Biochemist: The target is a 4-phosphopantetheinyl transferase family protein from Muribaculaceae.

Target sequence: MIDTLELAGCRVYLLEFAVGDRCSGQREGEKRAVREIVESVFGDNAVLSHRPDGSPVVEGCNVEISVSHCRGVAAVAVNTDSQRIGIDIEEFRDALKKVAKKYLSPAEMERCTAPCQLLTAWTVKEALYKAAGVSGVNFANGVRLPLPESDTGEVDTPSGVKRFKVMSVDWRGRRLSIAIPCAHSFIP

Starting minibinder: NNLLPAEQIMALMREVDREKGVSMAAVYLTLYEKLGEDAFEAIDNKIDNEELDRKVREALKEIRGE

Co-folded model of the target and the binder:
Amino acid sequence: MIDTLELAGCRVYLLEFAVGDRCSGQREGEKRAVREIVESVFGDNAVLSHRPDGSPVVEGCNVEISVSHCRGVAAVAVNTDSQRIGIDIEEFRDALKKVAKKYLSPAEMERCTAPCQLLTAWTVKEALYKAAGVSGVNFANGVRLPLPESDTGEVDTPSGVKRFKVMSVDWRGRRLSIAIPCAHSFIP
Amino acid sequence: NNLLPAEQIMALMREVDREKGVSMAAVYLTLYEKLGEDAFEAIDNKIDNEELDRKVREALKEIRGE
Repeated sequence: MIDTLELAGCRVYLLEFAVGDRCSGQREGEKRAVREIVESVFGDNAVLSHRPDGSPVVEGCNVEISVSHCRGVAAVAVNTDSQRIGIDIEEFRDALKKVAKKYLSPAEMERCTAPCQLLTAWTVKEALYKAAGVSGVNFANGVRLPLPESDTGEVDTPSGVKRFKVMSVDWRGRRLSIAIPCAHSFIP
Repeated sequence: NNLLPAEQIMALMREVDREKGVSMAAVYLTLYEKLGEDAFEAIDNKIDNEELDRKVREALKEIRGE
């Protein structure tokens, strides 16, 4: 059953699926779950494809989407104002601690030490990376978490620094983060 | 192909980033989960080991074939 959230002004659709037996079954489950969400939201004839940079699009629809999945879950975020967004959903794994220097700057490593902090930082940086729509960014230093007093993350791009509003929530034992353009999210 | 094995692996990881939109950090995470500390030895410490190089290249093919 597809669950829905409102997160940072975007609708996010989530679907759990069985992960039990084989590695190939997990990948098939992810594809099936994403297809089920897309067909439920956009119609039975909806076609999901990808831009050259790997970002997803629903053909013929003037919306931006972001797709993420982790063990037993698929998530699709939809932004109807046609600006690129990013989401990431994940559960904590010890590997996130071991590779911290690959996604955190030294200053960020001082702030993010507990499992929940590392998981939030990971999902935020992945969401920011997706929202920025660029490649070759220095992930540890060129994708920056919001400062403690801020909800705005930053991504270094060839055309300058891009800024995104970030929001994170827990969902059924996973962390879900979204990054959206600042102008989209701010109406006092 | 005059690059050291580690540099060839890094080039393949950048191709995955460019082709699939998967961050270099996500590629590292996946490699660490498949290979443990061996991923860091192959990539960061540039230790030449034919078996290790083969394992990293196979893992990268799996990421690309998703």

Structural biologist: Every structure and binding outcome here is computed, and none is measured.

Biochemist: How does the binder fare in the first round, with S23V?

Structural biologist: It is a poorer predicted binder. Ser23, in a binder loop, hydrogen-bonds to the target's Glu126 and rests against its Tyr129 and Phe139. Valine removes the hydroxyl and adds a branch. Either might matter, but the variant cannot be placed reliably on the target. The starting design remains our reference, the best so far.

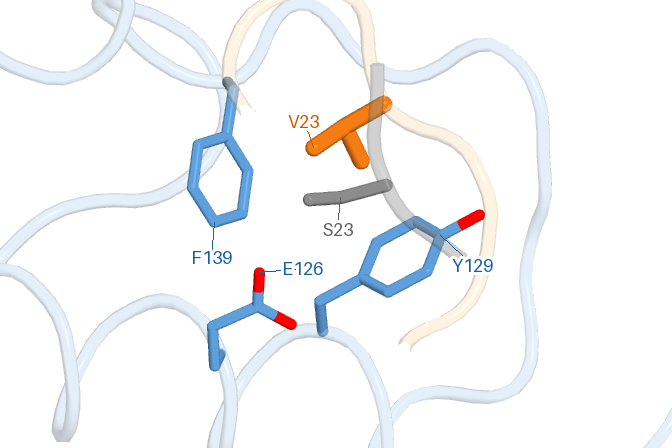
S23V is shown with the old side chain in gray, the new one in orange, and target Glu126, Tyr129 and Phe139 in blue. In every panel, a dashed line is a polar contact in that particular model; a bond that most other predictions lack is treated as absent in the text.

Biochemist: What about L29W, in the binder's second helix?

Structural biologist: The calculation disfavors it. Leu29 fits against a hydrophobic patch formed by target Ala95, Leu96, Val99 and Trp122. Tryptophan is plausibly too bulky for that space, although there is no trustworthy model of the complex to confirm it. Leucine stays.

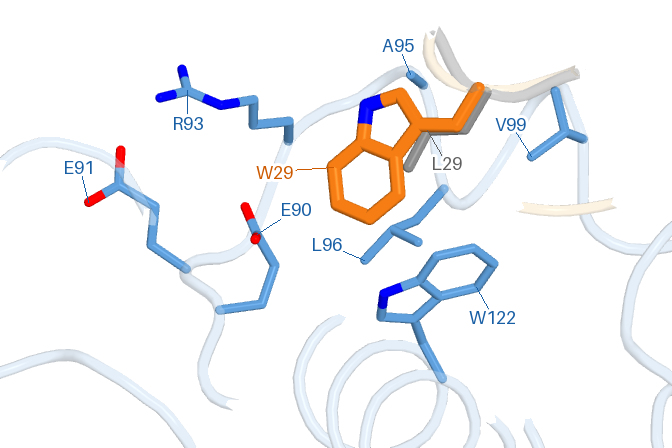
L29W is shown with target residues including Arg93, Ala95, Leu96, Val99 and Trp122.

Biochemist: And Y32Q, a turn further along?

Structural biologist: Predicted binding is weaker, so the reference stands. The binder's Tyr32 lies against target Ala95, Lys98 and Val99. With glutamine the binding arrangement becomes uncertain, perhaps because a polar amide covers that largely nonpolar surface less well than a ring.

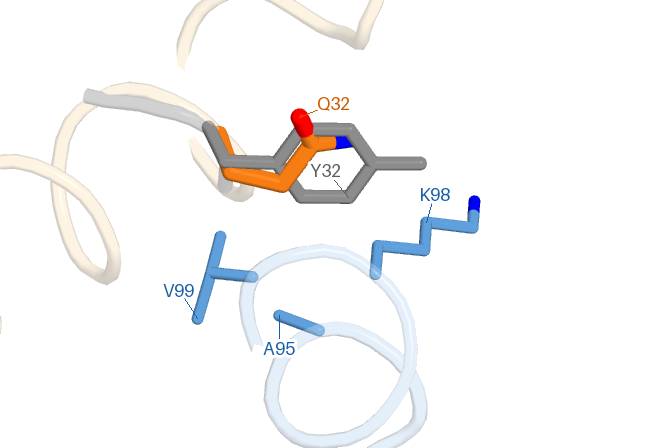
Y32Q appears beside target Ala95, Lys98 and Val99.

Biochemist: What does D17E do in the first helix?

Structural biologist: It is predicted to stabilize the complex. The binder's Asp17 hydrogen-bonds to target Tyr129. Glutamate keeps that bond and adds one to the backbone of target Gly136. The charge is the same, so the likely benefit is the reach of an extra methylene group. This variant becomes the reference.

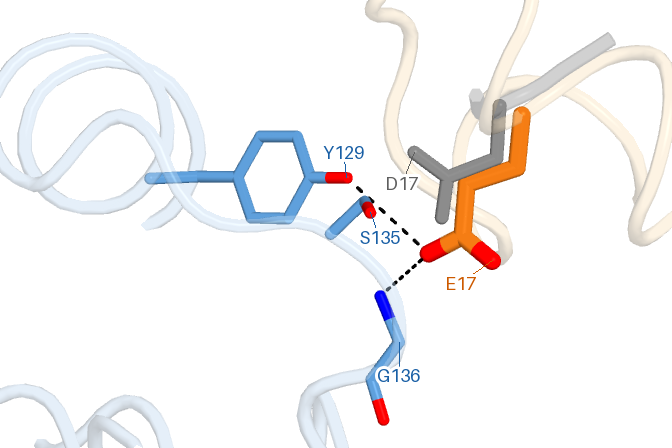
D17E is drawn with target Tyr129, Ser135 and Gly136.

Biochemist: How does Y28F compare with that reference?

Structural biologist: Predicted binding is about the same. Either ring at this second-helix position leans on target Lys102, suggesting that the hydroxyl contributes little. A salt bridge between binder Glu66 and target Arg27 disappears without evident cost. The mutation is not carried forward.

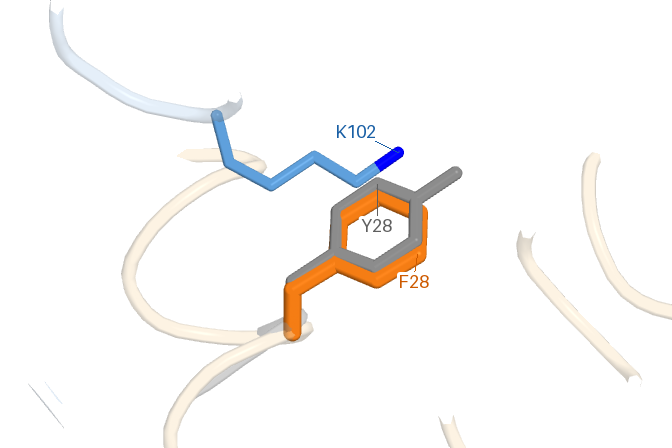
Y28F is shown next to target Lys102.

Biochemist: And V27I, next door?

Structural biologist: That is favored by the calculation. Neither valine nor isoleucine makes a lasting contact with the target, and binder Glu66 again loses its bridge to target Arg27, so the contacts don't explain the gain. Better packing within the binder is one possibility. The reference now carries D17E and V27I.

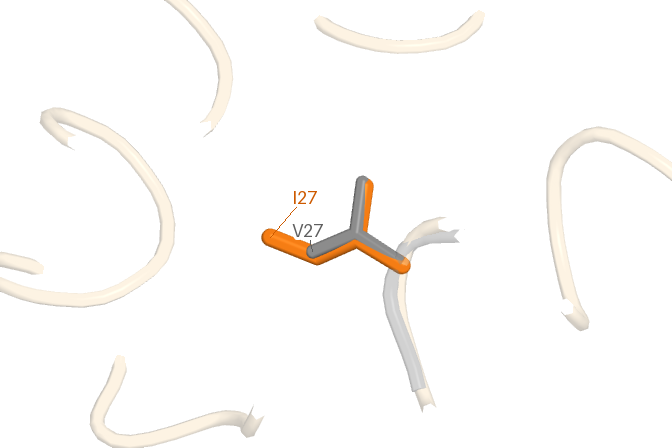
V27I is shown with no target residue near enough to draw.

Biochemist: What happens with D44Y, in the third helix?

Structural biologist: It is predicted to destabilize the complex. In the reference, Asp44 forms salt bridges with target Lys101 and Lys102. Tyrosine still touches Lys102 but has no negative charge to pair with either lysine, which probably accounts for the loss. Aspartate is retained.

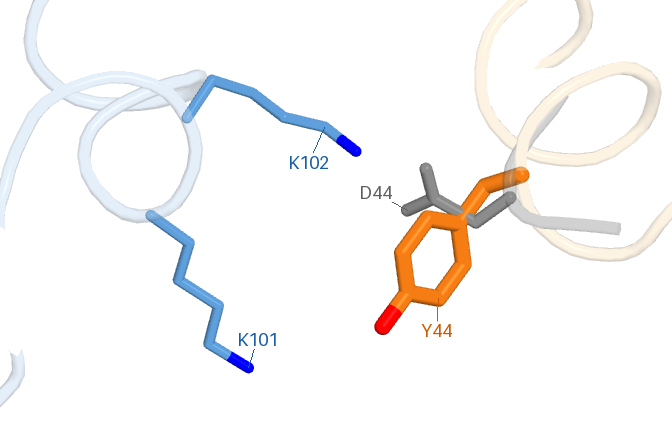
D44Y appears with target Lys101 and Lys102.

Biochemist: What about E41K, in the same helix?

Structural biologist: The prediction is essentially unchanged, and the reference keeps Glu41. Neither side chain engages the target consistently, which may be why even a charge reversal is tolerated.

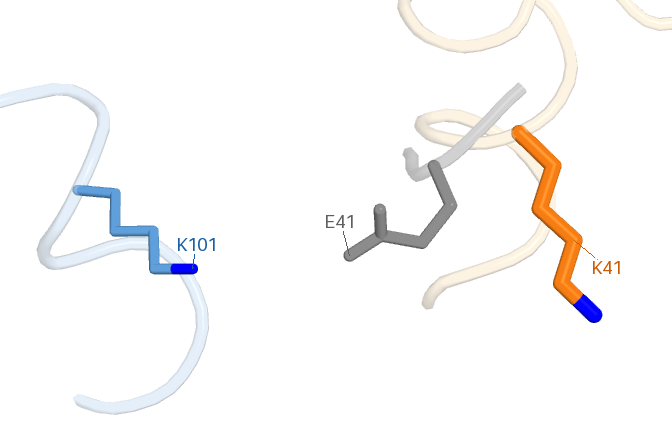
E41K is drawn with target Lys101.

Biochemist: The next round is S23M. How does it come out?

Structural biologist: Predicted binding is far weaker, and the mutation is dropped. Methionine touches target Trp122, Glu126, Tyr129 and Phe139, but loses serine's hydrogen bond to Glu126. The binder's Glu17 also loses its hydrogen bonds to target Tyr129 and the Gly136 backbone, along with a contact with Ser135. The added packing seems a poor trade for those polar interactions.

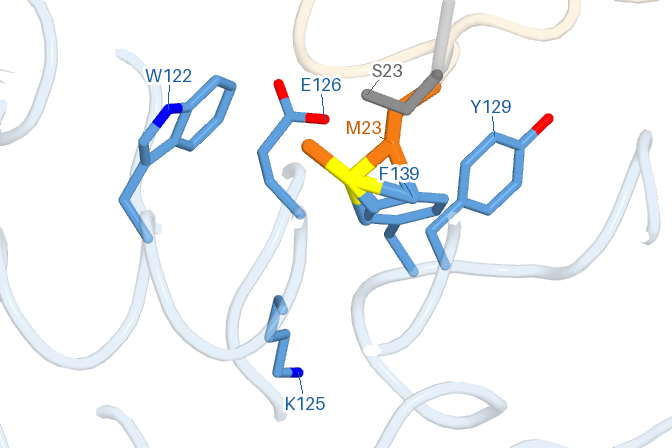
S23M is shown among target Trp122, Lys125, Glu126, Tyr129 and Phe139.

Biochemist: And L4T, near the binder's amino terminus?

Structural biologist: It is predicted to be harmless, but brings no gain and is not kept. This loop position has no persistent target contact with either leucine or threonine, consistent with its indifference to the swap.

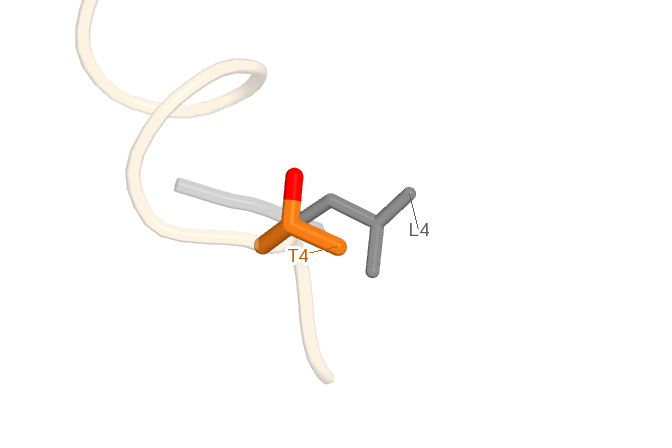
L4T is shown without target residues, as none lies close enough.

Biochemist: What does V22M do?

Structural biologist: It leaves predicted binding about level. Valine in this binder loop only grazes target Tyr129, and methionine does no more despite its length. The reference keeps Val22.

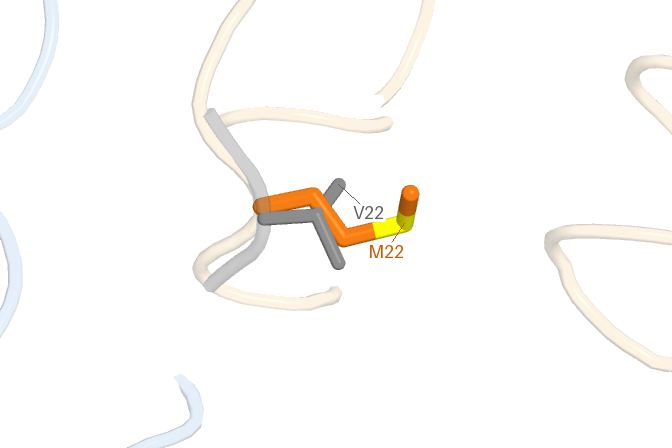
V22M appears with no target residue within drawing range.

Biochemist: How about A25E, in the second helix?

Structural biologist: That mutation is predicted to be harmful. The binder's Ala25 nestles against target Trp122 and Phe139. Glutamate keeps those contacts, reaches target Lys102 and hydrogen-bonds to the backbone of Phe139. I infer that fitting a larger, charged group beside the aromatic rings costs more than the new contacts return. Alanine stays.

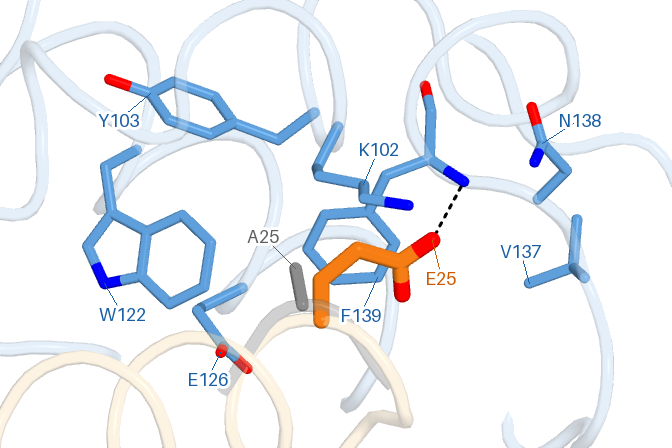
A25E is drawn with target residues including Lys102, Tyr103, Trp122, Glu126 and Phe139.

Biochemist: What is the result for S23A?

Structural biologist: It is a far poorer predicted binder, so serine remains. Alanine still meets target Tyr129 and Phe139 but cannot hydrogen-bond to Glu126, and binder Glu17 loses its bond to target Tyr129 and its contact with Ser135. Excess bulk cannot explain this one. Valine, methionine and alanine all lack the hydroxyl, making its loss the likeliest common cause.

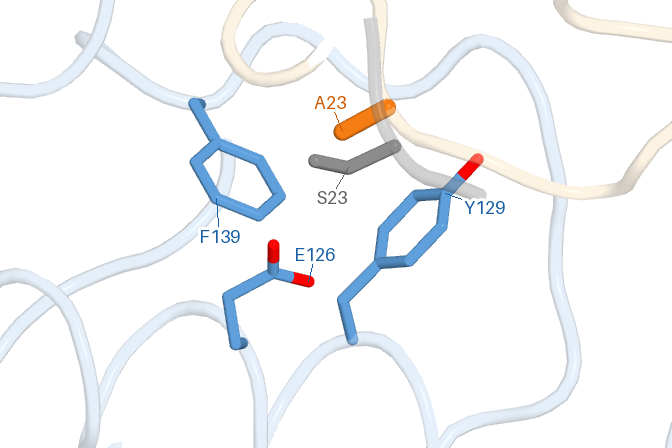
S23A is shown beside target Glu126, Tyr129 and Phe139.

Biochemist: And D53L, in the binder's fourth helix?

Structural biologist: Predicted binding is stronger. Neither the old nor the new side chain stays in touch with the target, so the contacts offer no explanation. Leucine suits a helix better than aspartate and might steady the binder's fold, but that is conjecture. D53L joins the reference.

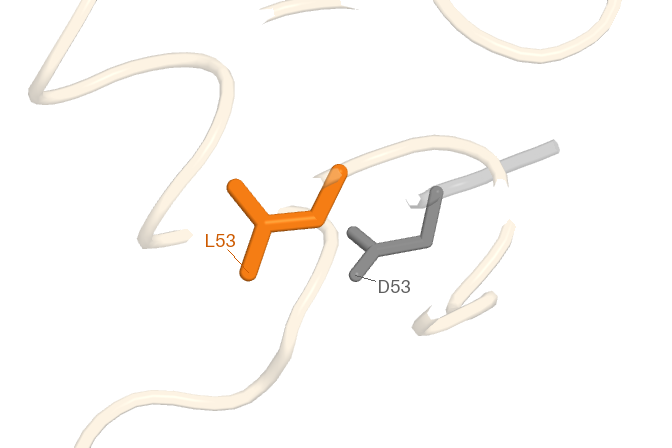
D53L is shown with no target residue close enough to include.

Biochemist: How does Y32L fare?

Structural biologist: The calculation has no clear preference, so the reference keeps Tyr32. Leucine covers the same target residues, Ala95, Lys98 and Val99. Elsewhere, binder Glu37 gains packing and a salt bridge with target Lys98, while binder Asp44 loses its bridge to target Lys101. Set beside the earlier glutamine result, this suggests that nonpolar surface matters more here than an aromatic ring.

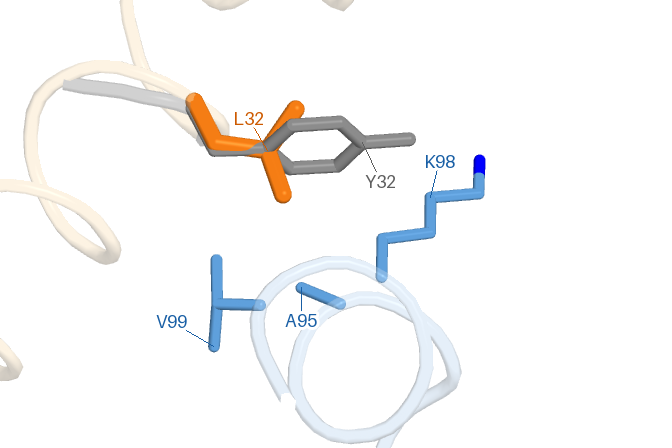
Y32L appears with target Ala95, Lys98 and Val99.

Biochemist: Which design ranks highest overall?

Structural biologist: The one combining D17E, V27I and D53L. It is a far better predicted binder than the start, and its interface is modelled with confidence.

Its sequence: NNLLPAEQIMALMREVEREKGVSMAAIYLTLYEKLGEDAFEAIDNKIDNEELLRKVREALKEIRGE

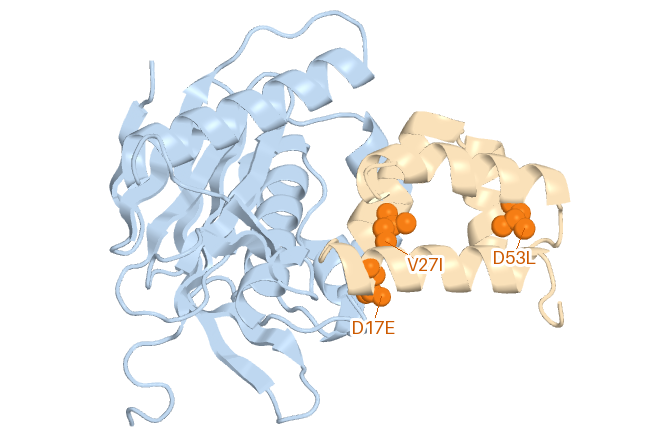
The whole final complex is shown with the target in pale blue, the binder in pale orange, and side chains that differ from the start as orange spheres.

Biochemist: So what does this target want from a binder?

Structural biologist: The predictions favor a nonpolar second helix flanked by well-placed polar groups. On that helix they prefer a small alanine at 25 against target Trp122 and Phe139, leucine at 29 in the hydrophobic patch, either tyrosine or phenylalanine at 28, and tyrosine or leucine at 32.

Among the binder's polar residues, they favor Ser23 for its hydroxyl bond to target Glu126, Glu17 for its reach to the target's Gly136 backbone, and Asp44 for its charge opposite target Lys101 and Lys102. Ile27 and Leu53 in the binder are predicted to be helpful, apparently indirectly.

The final model also sets binder Ala26 against target Trp122 and binder Phe40 against target Val99 and Lys102. Binder Glu33 forms a salt bridge with target Arg93, and binder Gly21 shares a backbone hydrogen bond with target Asp53. No round tests those binder positions.

The calculations argue against removing the hydroxyl at binder position 23, or placing glutamate at 25, tryptophan at 29, glutamine at 32 or tyrosine at 44. They appear to reward a match in size and polarity more than extra contact alone.